Minibinder design against LigA

The starting design is a three-helix minibinder of 66 residues: MSFREVIRQSDVNFILQWFYRRGNDDIDEILEQIVENGFLSEEEVDEERLEAVETIRDAYEYFKSR

Its target is LigA from Nocardioidaceae: MMPETWHAEIAQPSERWIWVPSSGDLDAAGAERWVEDVLASLRDTWDGEWTDEVDPEARALLAHHLADDLHPGTLASMLHWPLPAPVVSRVRVVLGGGEPTSAEEWRQEGFDVDEYAGAALGPGLRCLASKTGELDGETVEFLTGIFVFSTQEISVMVVVEAGAPEIFGLTIADMPLFLAELEVVRPDGTPFSAEPVPGMPSDPFDVWEDSSFV

The two are predicted to dock like this:
């Protein structure tokens, strides 16, 4: 039990998911060992496909994410590594305080919003956006996603960080298995459980029965 | 942390990596393009937001040094 702080718990999903320890948990020797251990696991996972060209870039990515200074309220950082290539999606579990952001507020920010079911955290919203920029004269498309699980007092946001469409799509496809096993534990040792999304029925037909008459 | 801050940081980090992989290292030009495209507002680079921008610049310099 982790008294006095929020924390996230996850069973090790597939070998393509890598838990990133908190930056303060390791000294320099421990950080180097973690990077080498993850690289060894990746080489084994992708045996026959992992190249000498990929290896140093993967090392740099791992070192970067381990060293990255996470914002307050980040409970967990995971890397989704779906290809034998130096390209990852970072998935973060983040606490947000205050009243929950409604589905309509997310849509006003340009997100496609759907109900999400099947997470260990409870019912939630899946918020996805596609964005386009003109960068050095090129049209660049990328996607962003957040799964939101809320009570009246706090939200747990599972952020699939921005990525190129192909890589982002591979990560989104694996999110159901990740979310099915992700638990968040309150400082008092009890599990977080989201409340039903306001204004969204648990069964669409129940809504129609309520509004079917005059 | 607000959801808007999380999303903006994620989007900006993607754009910085995009420039890094293409060999562009002109941070001032990159930030100008980020603002011009609306990924950060002019207000978000004011003094209270400068720390966030410096954090993003530090991440970019880390990737470039590799």

Binder helix 1 supplies most of the interface. Its Phe3, Val6 and Ile7 rest against target Trp106, Val159 and Phe111, while its Phe14, Ile15, Trp18 and Phe19 cover a hydrophobic patch around target Leu135, Val140 and Phe142. Helix 2 adds hydrogen bonds nearby, and helix 3 meets target Ala63 and His64. All structures and binding outcomes here are predictions, with no measurements behind them. Each step alters the template, meaning the best design so far.

1. Aspartate 11 to leucine and arginine 22 to tyrosine. Binder Asp11 contacts target Phe142 and forms a salt bridge with Lys131; Arg22 pairs with target Glu138. The variant should bind far less tightly than the template. It cannot be placed reliably on the target, so contacts offer no explanation.

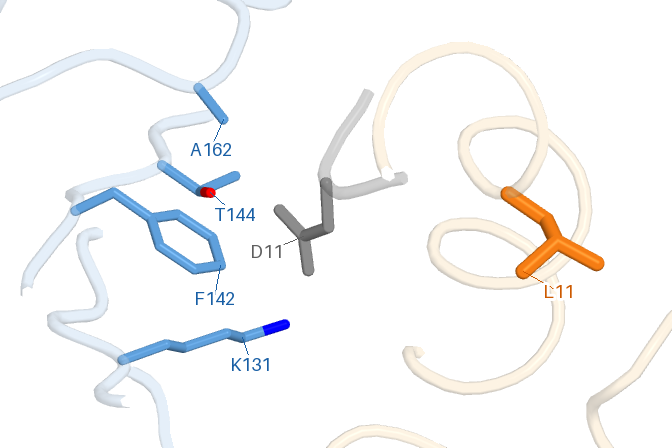
Aspartate 11 to leucine, overlaid on the template's pose, with the old side chain gray, the new one orange and target Lys131 and Phe142 blue. In every panel, a dashed line is a polar contact in that particular model; only those that persist from model to model count as bonds in the text.

2. Glutamine 33 to asparagine and arginine 66 to tyrosine. Binder Gln33 hydrogen-bonds to the backbone and side chain of target Asp136; Arg66 has no lasting partner. After these changes, predicted affinity is lower. Asn33 bonds to the target's Glu134 backbone instead, and Tyr66 grazes target Ala60. The shorter amide probably cannot reach its former partner.

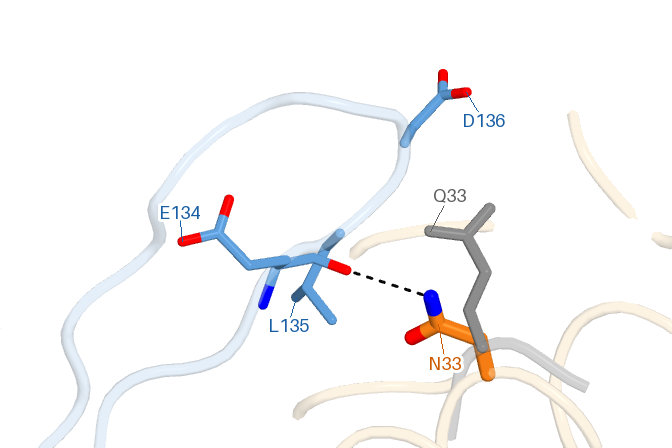
Glutamine 33 to asparagine beside target Glu134, Leu135 and Asp136.

3. Phenylalanine 14 to glutamate and arginine 66 to asparagine. Binder Phe14 nestles among target Val140, Phe142, Ala162 and Gly163; Arg66 is free. For this pair, computed binding is much lower. The binder shifts, Glu14 meets target Phe142, Thr144 and Glu161, and Asn66 brushes target Glu32. A carboxylate likely suits this greasy site poorly, especially beside another acid.

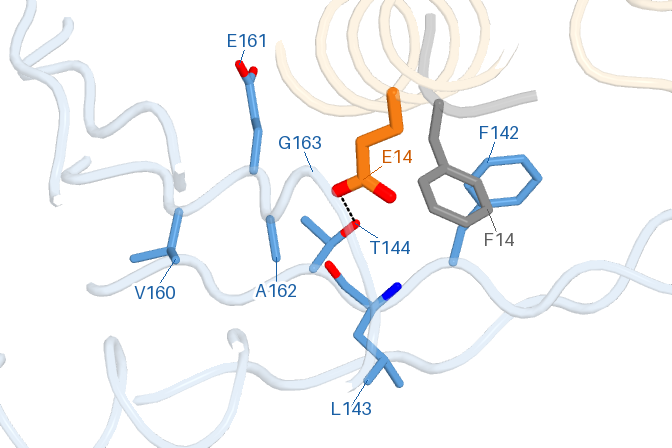
Phenylalanine 14 to glutamate near target Phe142, Thr144 and Glu161.

4. Aspartate 11 to isoleucine and alanine 52 to lysine. Binder Asp11 lies against target Lys131 and Phe142; Ala52, in helix 3, makes no regular contact. Our model estimates that the changes greatly boost binding, and this variant becomes the template. Ile11 rests on target Phe142, Lys52 just reaches target Asp69, and binder Gln17 and Tyr20 gain contact with target His64. A nonpolar neighbor plausibly suits Phe142, although neither change is isolated. If so, step 1 may reflect leucine's different shape or the accompanying tyrosine.

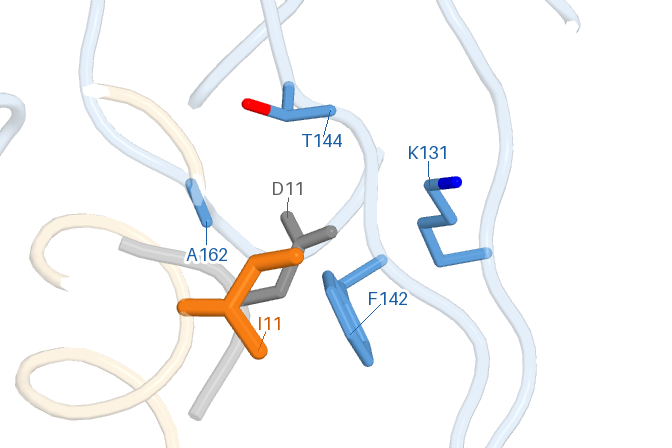
Aspartate 11 to isoleucine beside target Lys131 and Phe142.

5. Asparagine 13 to serine and lysine 64 to arginine. Binder Asn13 hydrogen-bonds to target Asp68; Lys64, in helix 3, lies across target Pro56 and Ala60 and pairs with Glu57. The prediction: a much worse binder. Ser13 bonds to target Asp68 and Glu161, Arg64 moves to target Asp69, and binder Tyr60 loses target Glu57 and Ala60. This suggests that helix 3 is unseated.

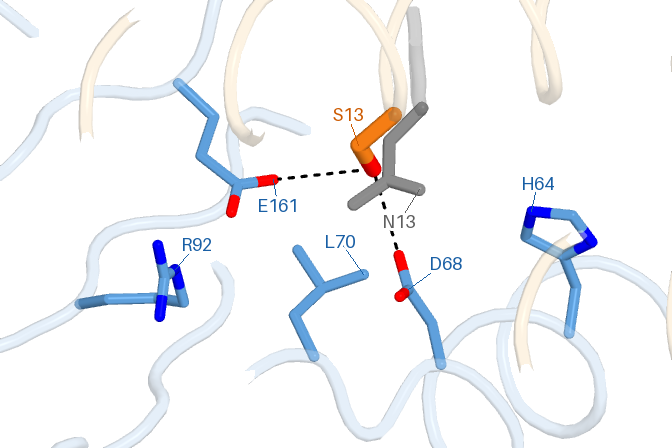
Asparagine 13 to serine near target His64, Asp68 and Glu161.

6. Arginine 4 to lysine and lysine 64 to arginine. The old residues form salt bridges with target Glu109 and Glu57, respectively. This variant should bind much less tightly than the template. Lys4 keeps its bridge, but Arg64 finds no stable partner, and binder Tyr60 loses its bond to target Glu57. Preserving charge is apparently not enough.

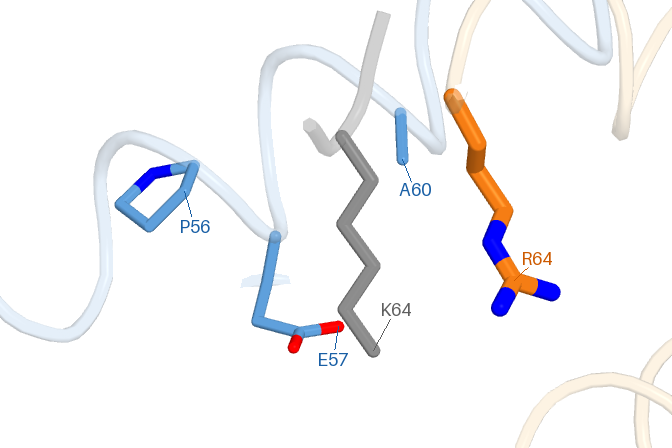
Lysine 64 to arginine with target Pro56, Glu57 and Ala60.

7. Methionine 1 to valine and glutamine 17 to isoleucine. Binder Met1 touches target His71, Pro72 and Val94; Gln17, in helix 1, contacts target Leu61 and His64 and hydrogen-bonds to His65. After the changes, modelled affinity is higher, and both enter the template. Val1 retains only target His71, while Ile17 keeps target Leu61 and His64 without the hydrogen bond. Isoleucine may fit that surface better, though either change could be responsible.

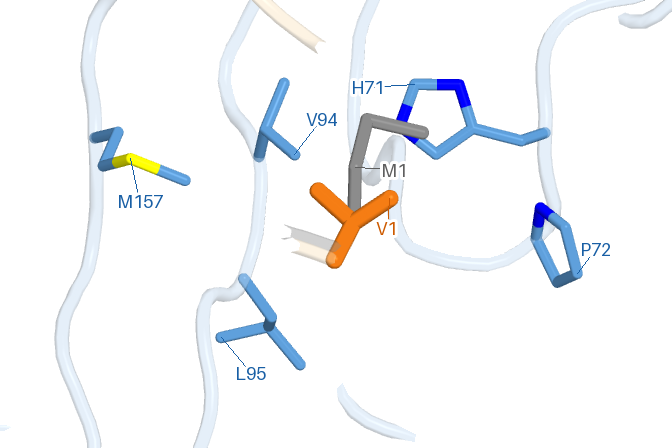
Methionine 1 to valine near target His71, Pro72 and Val94.

8. Asparagine 13 to serine and lysine 64 to arginine, now on the updated template. Here binder Asn13 bonds to target His64 and His65; Lys64 still spans target Pro56, Glu57 and Ala60. For this pair, predicted binding is far lower. Ser13 turns to target Asp68 and Arg90, Arg64 keeps the salt bridge but loses target Pro56, and binder Ser10 and Phe14 lose target Ala162. Disturbed seating of helix 1 may contribute.

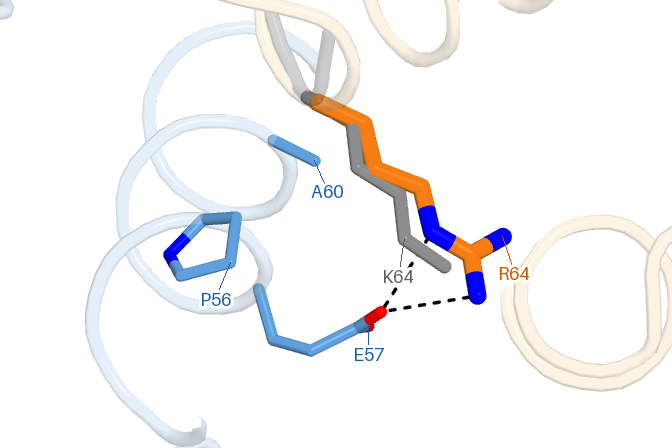
Lysine 64 to arginine beside target Pro56, Glu57 and Ala60.

9. Glutamate 29 to tyrosine and lysine 64 to arginine. Binder Glu29, in helix 2, sits near the like charge of target Asp136; Lys64 holds target Pro56, Glu57 and Ala60. Our model estimates that the changes sharply diminish binding. Tyr29 hydrogen-bonds to target Asp136, but binder Phe19 and Gln33 lose that residue, and Arg64 again misses target Pro56. These losses may outweigh any relief of repulsion.

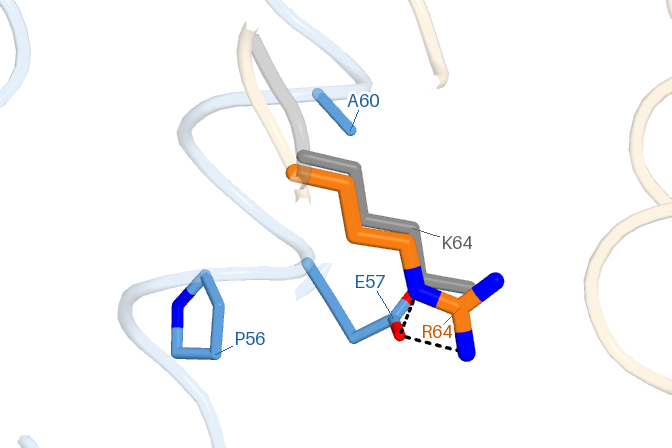
Lysine 64 to arginine, shown with target Pro56, Glu57 and Ala60.

10. Valine 1 to glycine and tyrosine 60 to isoleucine. Binder Val1 touches target His71; Tyr60 lies along target Glu57, Ala60 and His64, hydrogen-bonding to Glu57. The expected result: a far worse binder. Neither new residue holds a contact, and binder Ile56 and Tyr62 lose target Ala67 and Glu32, respectively. The tyrosine probably helps anchor helix 3.

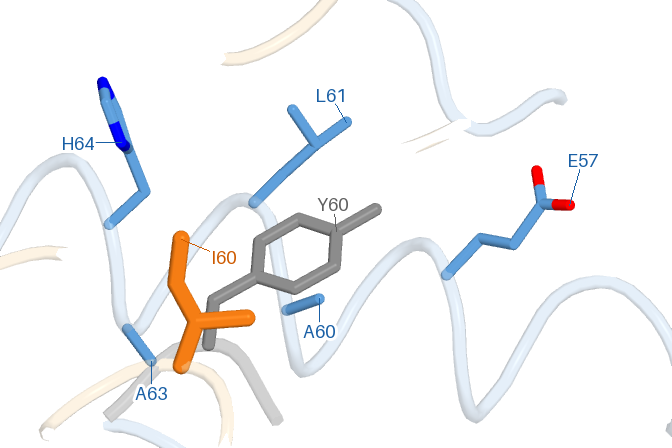
Tyrosine 60 to isoleucine near target Glu57, Ala60 and His64.

11. Valine 6 to tryptophan and tryptophan 18 to lysine. Binder Val6 meets target Val159; Trp18 covers target Leu135, Asp136, Glu138 and Val140. The variant should bind far more weakly than the template. Trp6 reaches target His71, Arg92 and Val94 instead, while Lys18 keeps only target Val140. A slender lysine likely cannot replace the broad ring, and position 6 may not welcome bulk.

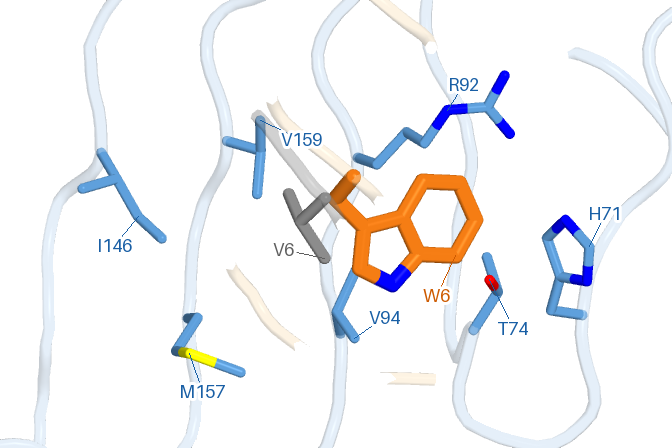
Valine 6 to tryptophan among target His71, Arg92, Val94 and Val159.

12. Phenylalanine 14 to asparagine and isoleucine 17 to valine. Binder Phe14 fills the site around target Val140, Phe142 and Ala162; Ile17 contacts target Leu61 and His64. After these changes, computed affinity is much lower. Asn14 keeps only target Phe142, and Val17 only target His64. Both smaller side chains probably leave hydrophobic surface uncovered.

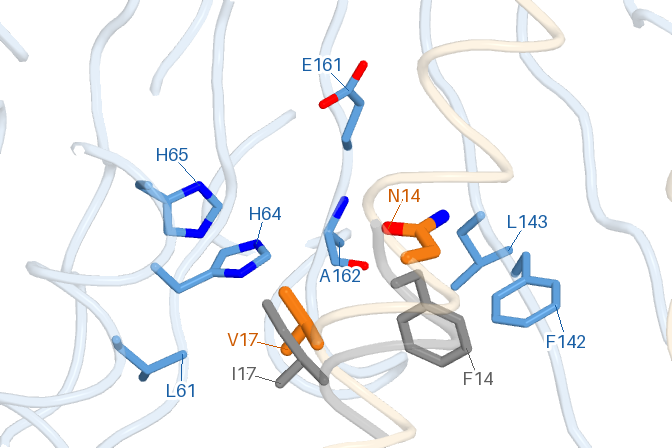
Phenylalanine 14 to asparagine and isoleucine 17 to valine near target Leu61, His64 and Phe142.

13. Isoleucine 7 to valine and isoleucine 17 to glutamate. Binder Ile7 touches target Phe111 and Ile146; Ile17 touches target Leu61 and His64. For this pair, modelled binding is far lower. Val7 loses target Ile146, Glu17 trades its packing for a hydrogen bond to target His65, and the binder shifts. Glutamine makes that bond while also packing, so lost packing or added charge may be to blame.

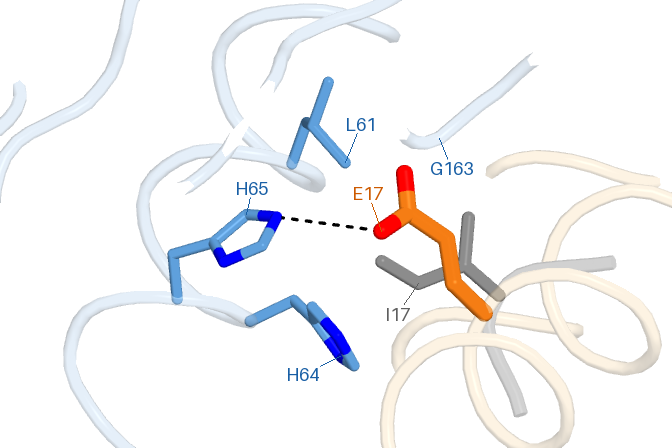
Isoleucine 17 to glutamate beside target Leu61, His64 and His65.

14. Valine 1 to glutamine and tyrosine 20 to glutamine. Binder Val1 rests on target His71, and Tyr20, in helix 1, on target His64. Our model estimates that the changes greatly diminish binding. Gln1 contacts target Val94 and makes a backbone hydrogen bond with Leu95. Gln20 bonds to target His64, while binder Ile56 loses target His64 and Ala67. The new polar bonds seem not to repay the lost packing.

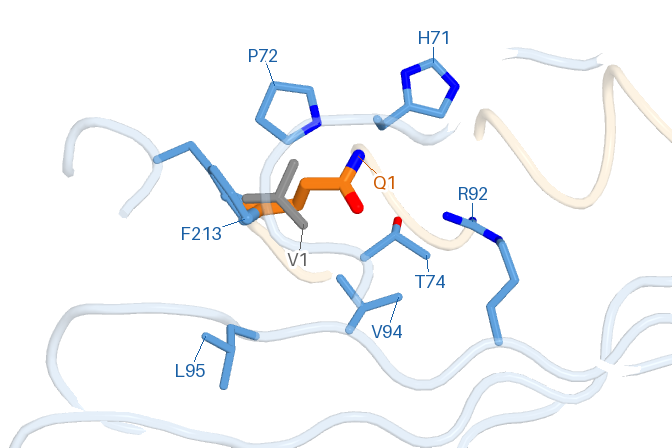
Valine 1 to glutamine near target His71, Val94 and Leu95.

15. Glutamine 9 to alanine and phenylalanine 63 to alanine. Binder Gln9 hydrogen-bonds to target Arg92; Phe63, in helix 3, sits among target Glu32, Val35, Arg59 and Ala63. The prediction: a much worse binder. Ala9 merely skims target His71, and the binder's Ala63 keeps only target Arg59. Methyl groups presumably replace neither the hydrogen bond nor the ring.

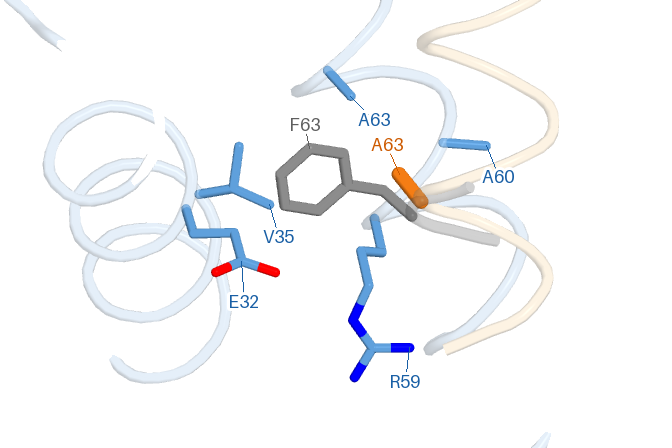
Phenylalanine 63 to alanine among target Glu32, Val35, Arg59 and Ala63.

The best design is the template from step 7, which carries Val1, Ile11, Ile17 and Lys52. Its interface is modelled with confidence, and it is predicted to bind far better than the start.

Final sequence: VSFREVIRQSIVNFILIWFYRRGNDDIDEILEQIVENGFLSEEEVDEERLEKVETIRDAYEYFKSR

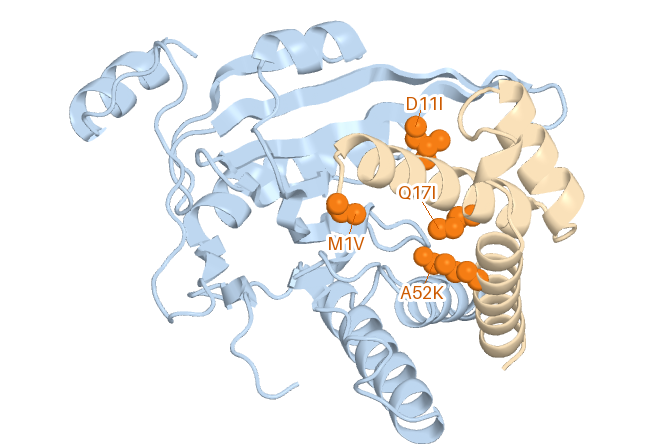
The final complex, with the target pale blue, the binder pale orange and side chains that differ from the start as orange spheres.

The predictions favor a broad hydrophobic face on binder helix 1, though the paired changes make each position's role an inference. That means aromatic rings at 14 and 18 over target Val140 and its neighbors, another at 20 against target His64, and isoleucines at 7, 11 and 17 against target Phe111, Phe142 and Leu61. Valine suits positions 1 and 6. On helix 3, they favor Tyr60, Phe63 and Lys64 along the target helix spanning Pro56 to His64. Polar contacts need the right charge and reach, as with binder Arg4 to target Glu109 and binder Gln33 to target Asp136.

The predictions disfavor shrinking the aromatic anchors, placing acids at binder positions 14 or 17, and trading packing for an extra hydrogen bond. Arginine at binder position 64 also looks best avoided: it is never tested alone, but every variant carrying it is predicted to bind far worse.